# Tuning an antibody Fv against yeast YML108W

The starting design is an antibody Fv that lays its CDR-H3 loop along a strand of YML108W, an uncharacterized protein from Saccharomyces cerevisiae.

Target: SKSNTYRMLVLLEDDTKINKEDEKFLKGKPGKMHEFVDELILPFNVDELDELNTWFDKFDAEICIPNEGHIKYEISSDGLIVLMLDKEIEEVVEKVKKFVEENN

Starting design: VH: EVQLVESGAEVKKPGSSVKVSCKASGDTFNIPLVSWVRQAPGQGLEWMGGILANFRTTNYAQKFQGRVTITADESTSTAYMELSSLRSEDTAVYYCAREILWFENRKDYHIRLDVWGQGTTVTVSS VL: QSALTQPASVSGSLGQSVTISCTGSSSDIRRGFYVSWYQQHPGKAPNLMIYDTNRASGVSNRFSGSKSGNTASLTISGLQAEDEADYYCSSTLKDGRLVFGGGTKLTVL

Every structure and effect described here comes from computational prediction, not measurement. Numbering is sequential along each chain. Binder residues are marked VH or VL, and unmarked residues are the target's.

VH L101 and VH F103 form backbone hydrogen bonds with I75 and Y73. VH F55 rests against L52 and I75, while CDR-H1 covers V46, L49 and S77. Salt bridges join VH R56 to D50, VH R106 to D57, VH R112 to E74 and VL R31 to E68. Each trial is compared with the template, the best design so far.

## Trial 1

Problem: What does VH I31H + L33H + F103M + N105D do?

Solution: The predicted effect is negative. VH H31 adds hydrogen bonds to V46 and S77, but VH M103 loses the phenylalanine's contact with I75, and VH D105 sits beside the like-charged E68. Either could contribute, though no mutation is isolated.

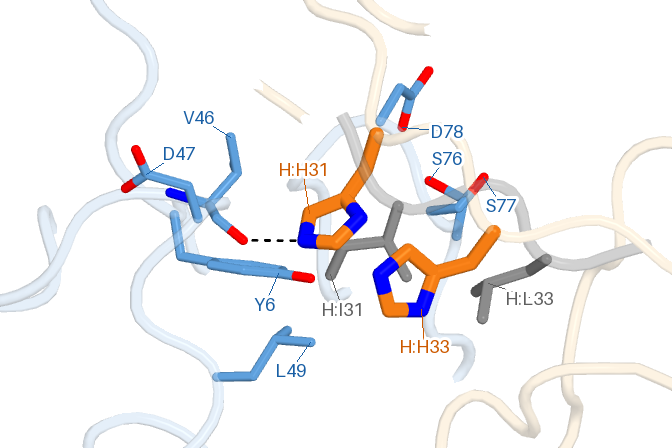
VH I31H + L33H near target V46, L49 and S77, with old side chains gray, new ones orange and target residues blue. In every panel, a dashed line is a polar contact in that particular model; the description keeps to bonds found in a majority of the models.

## Trial 2

Problem: How does VH N54F + W102I + R112Y fare?

Solution: Its predicted effect is neutral. VH F54 gains hydrophobic contact with L52, F56 and I75, but neighbouring VH F55 lets go of L52 and I75. VH I102 loses K72, and VH Y112 replaces the E74 salt bridge with a hydrogen bond. Gains and losses may cancel.

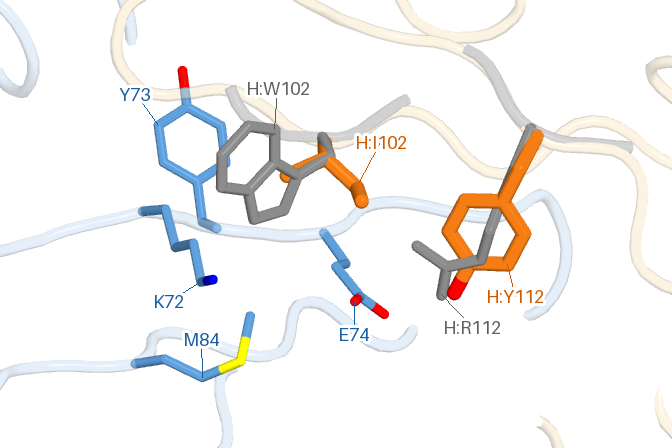
VH W102I + R112Y near target K72 and E74.

## Trial 3

Problem: What follows from VH T28H + F103Y + R106S + VL R31H?

Solution: The prediction is essentially unchanged. VH H28 hydrogen-bonds to R7, and VH Y103 keeps Y73 while exchanging I75 for C64. Removing the arginines costs the salt bridges to D57 and E68, perhaps partly offset by a hydrogen bond from VH S106 to E68.

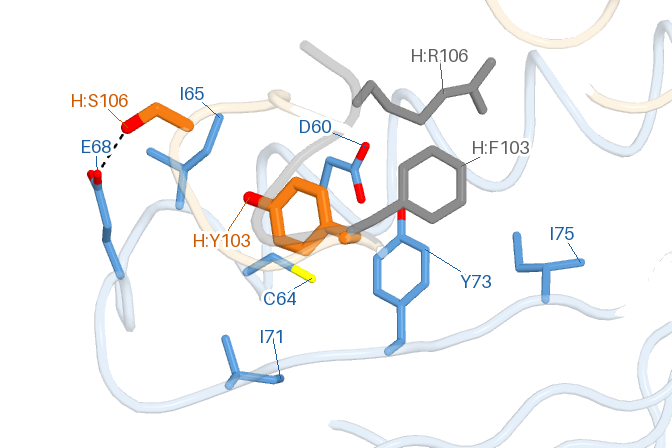
VH F103Y + R106S near target C64, E68 and Y73.

## Trial 4

Problem: What does VH E104Y do alone?

Solution: The effect is predicted to be neutral. Like the glutamate, the tyrosine only grazes C64, I71 and K72, so its chemistry probably matters little in this pose.

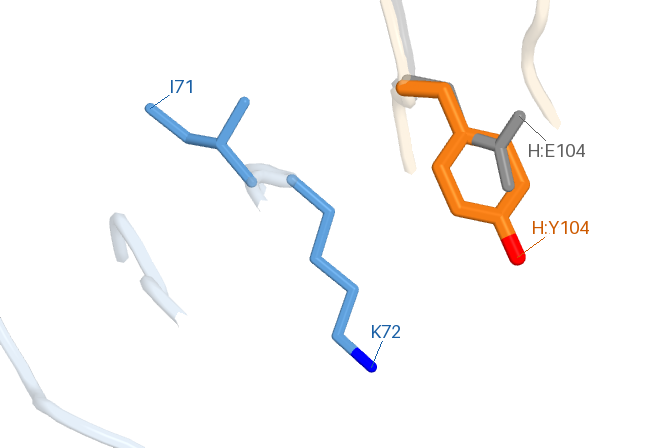
VH E104Y near target I71 and K72.

## Trial 5

Problem: How does VH F55W + F103Y + VL Y51E compare?

Solution: The predicted effect is positive, and this becomes the template. In a shifted pose, the larger ring of VH W55 spans L49, I75 and S77, leaving L52. VH Y103 preserves the phenylalanine's contacts, and VL E51 loses a marginal touch on E74. The tryptophan's reach may help, but credit cannot be separated.

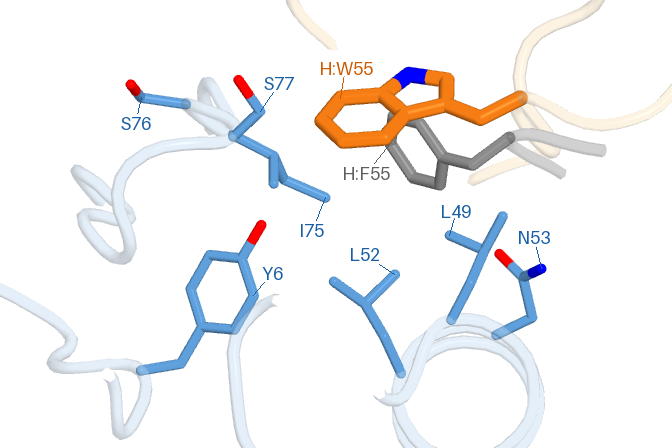
VH F55W near target L49, I75 and S77.

## Trial 6

Problem: What comes of VH N54L + W102T + Y103F + E104Y?

Solution: A positive predicted effect makes this the template, with phenylalanine restored at VH 103. VH L54 trades a backbone hydrogen bond to N53 for the nonpolar patch of L52, F56 and I75, a plausible home for leucine. The small VH T102 retains K72 and E74 and adds a hydrogen bond to E74. VH Y104 lies against K72 and removes a negative charge near E68. Any of these may contribute.

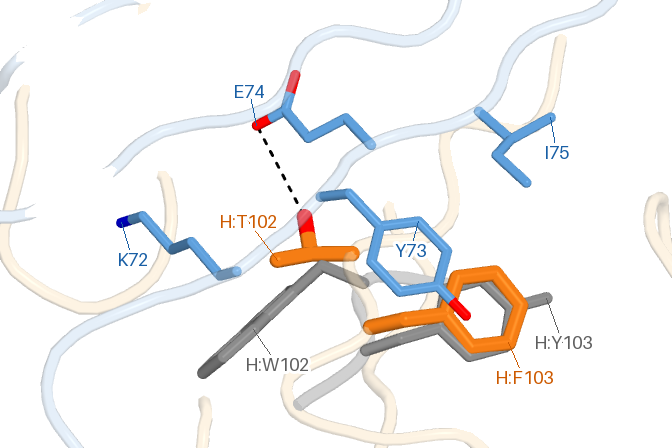
VH W102T + Y103F along target K72 to I75.

## Trial 7

Problem: What is the effect of VH L101F?

Solution: It is predicted to be positive, and the mutation joins the template. The backbone bond to I75 persists, while VH L33 gains S76 and VH F29 loses S77. These small changes do not clearly explain the gain.

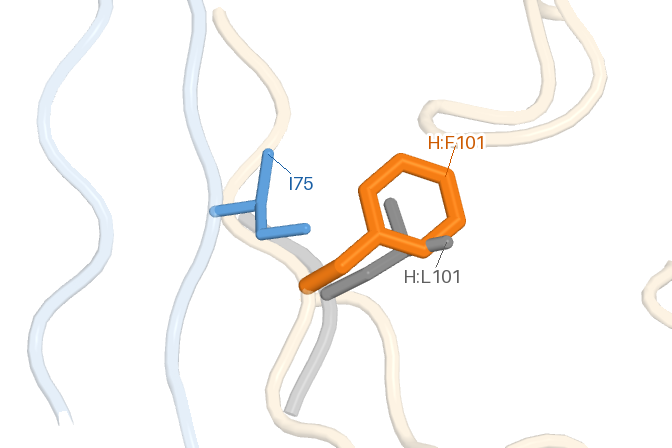
VH L101F beside target I75.

## Trial 8

Problem: How does VH P32N + L33S + L54F + T102V fare?

Solution: The predicted effect is strongly negative. The short VH S33 gives up leucine's packing against S76 and S77, and VH F54 leaves L52 and F56. VH N32 makes no lasting contact, while VH V102 retains K72 and E74. VH F101 loses its backbone bond to I75, suggesting that the shifted pose disrupts strand pairing.

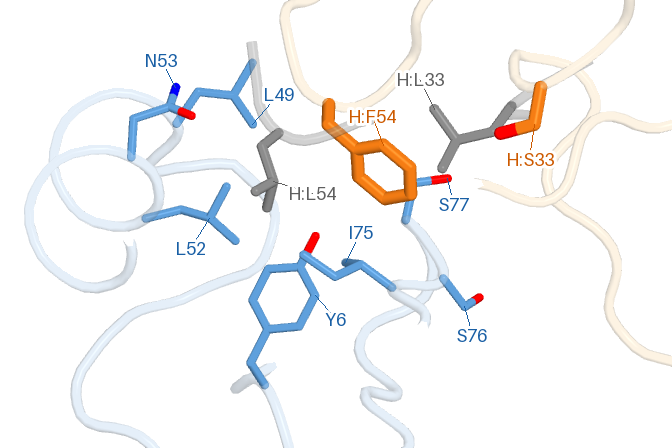
VH L54F + L33S near target L52, I75, S76 and S77.

## Trial 9

Problem: What does VH N30S + L33S + F101L + T102V do?

Solution: A large negative effect is predicted. VH S30 is out of steady contact, VH S33 only brushes S77, VH V102 loses K72, and the backbone bond to I75 disappears again. VH L101 makes that bond in the starting design, so the mutations shared with trial 8, VH L33S + T102V, are plausible but unproven causes.

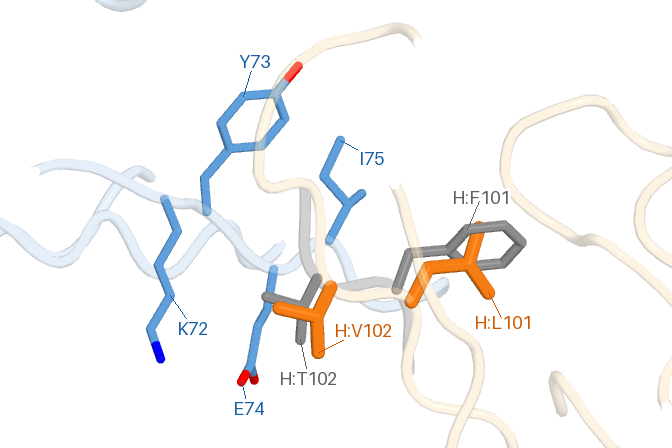
VH T102V + F101L along target K72 to I75.

## Trial 10

Problem: What follows from VH F101K?

Solution: Here the predicted effect is strongly negative. The backbone bond to I75 survives, but the pose moves and VH L33 loses S76 and S77. Since leucine is tolerated and phenylalanine preferred, this position probably needs nonpolar bulk that a charged lysine cannot supply.

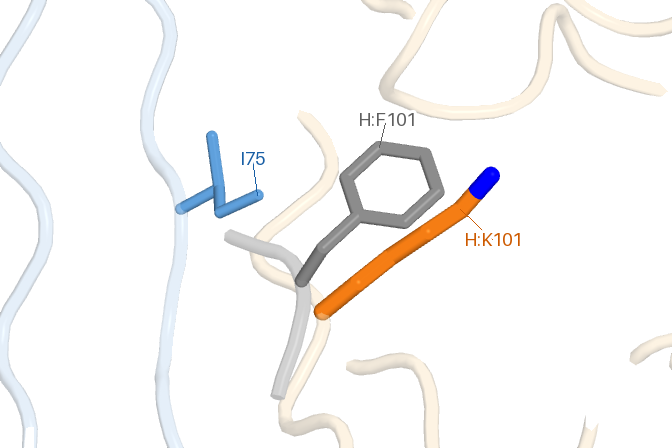
VH F101K beside target I75.

## Trial 11

Problem: How does VH T102R compare?

Solution: Its predicted effect is large and negative. Threonine sits against K72 and E74, whereas the arginine variant cannot be placed reliably, so its contacts are unknown. Size alone is an unlikely cause, since tryptophan fits earlier designs. Repulsion from K72 is one possibility.

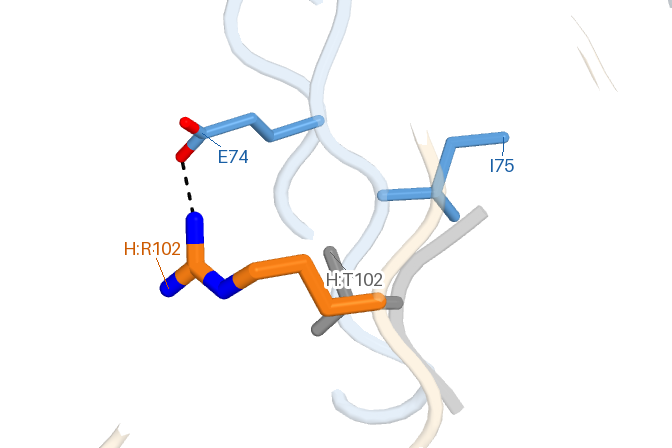
VH T102R near target E74 and I75, with the old binder laid onto the new pose.

## Trial 12

Problem: What comes of VH D27N?

Solution: The predicted effect is negligible. Contacts rearrange elsewhere, but neither aspartate nor asparagine holds the target steadily, which may explain why the charge is dispensable.

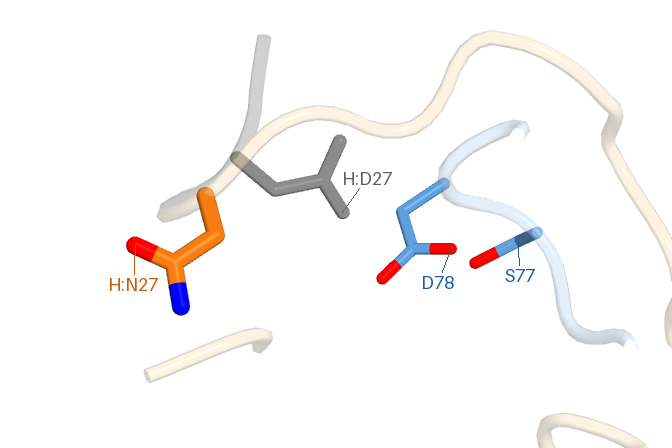
VH D27N with target S77 and D78.

## Trial 13

Problem: What does VH L33K + E99Q + Y104W do?

Solution: A negative effect is predicted. VH K33 keeps S77 but loses S76, VH Q99 has no lasting contact, and VH W104 still meets K72. As the pose moves, VH L54 leaves L52 and F56. That lost hydrophobic packing may matter, though no single mutation can be blamed.

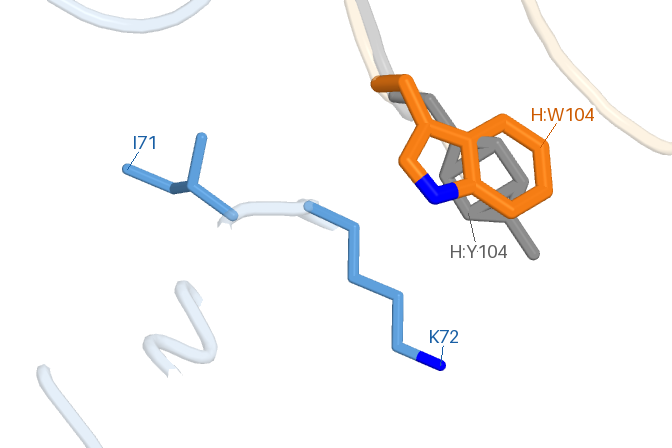
VH Y104W near target I71 and K72.

## Trial 14

Problem: What is the effect of VH R106L?

Solution: The predicted effect is positive, and the template takes the mutation. Leucine keeps the packing and backbone hydrogen bond with D60 but gives up N53, F56 and the D57 salt bridge. Meanwhile VH F29 and VH N30 engage S77, and VH I31 meets Y6. The benefit may therefore be indirect, through better seating of CDR-H1.

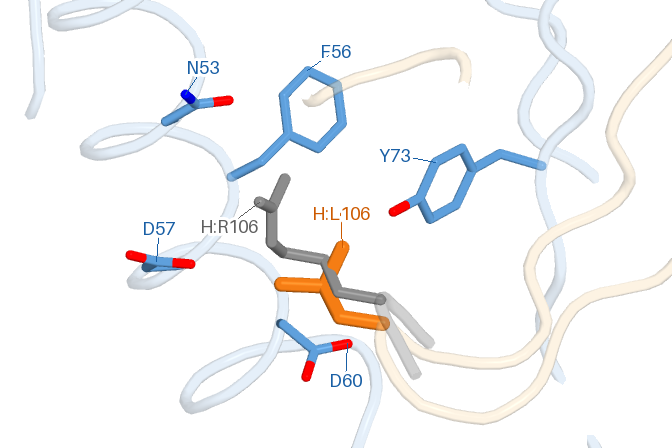
VH R106L near target N53, F56, D57 and D60.

## The resulting design

The best design is that of trial 14, carrying VH N54L + F55W + L101F + W102T + E104Y + R106L + VL Y51E. It is predicted to be far better than the start, with a confidently modelled interface.

Final design: VH: EVQLVESGAEVKKPGSSVKVSCKASGDTFNIPLVSWVRQAPGQGLEWMGGILALWRTTNYAQKFQGRVTITADESTSTAYMELSSLRSEDTAVYYCAREIFTFYNLKDYHIRLDVWGQGTTVTVSS VL: QSALTQPASVSGSLGQSVTISCTGSSSDIRRGFYVSWYQQHPGKAPNLMIEDTNRASGVSNRFSGSKSGNTASLTISGLQAEDEADYYCSSTLKDGRLVFGGGTKLTVL

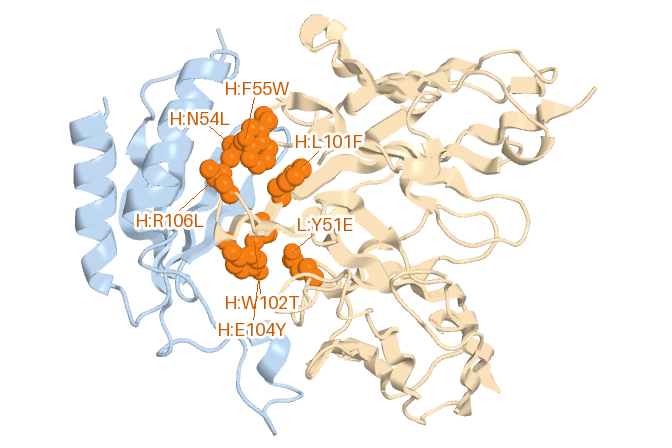
The final complex, with the target pale blue, the binder pale orange and side chains that differ from the start as orange spheres.

## What this target wants

The predictions favor a CDR-H3 whose backbone pairs with Y73 and I75, with phenylalanines at VH 101 and VH 103 and threonine between them. They also favor leucine at VH 54 against L52, F56 and I75, at VH 33 beside S76, and at VH 106 against D60. Among the gains, only VH L101F and VH R106L are isolated. CDR-H1 holds S77, while VH R112 and VL R31 retain salt bridges to E74 and E68, although each is replaced in a neutral combination.

The predictions argue most directly against lysine at VH 101 and arginine at VH 102. They also disfavor every tested combination that replaces VH L33 or breaks the backbone bond to I75.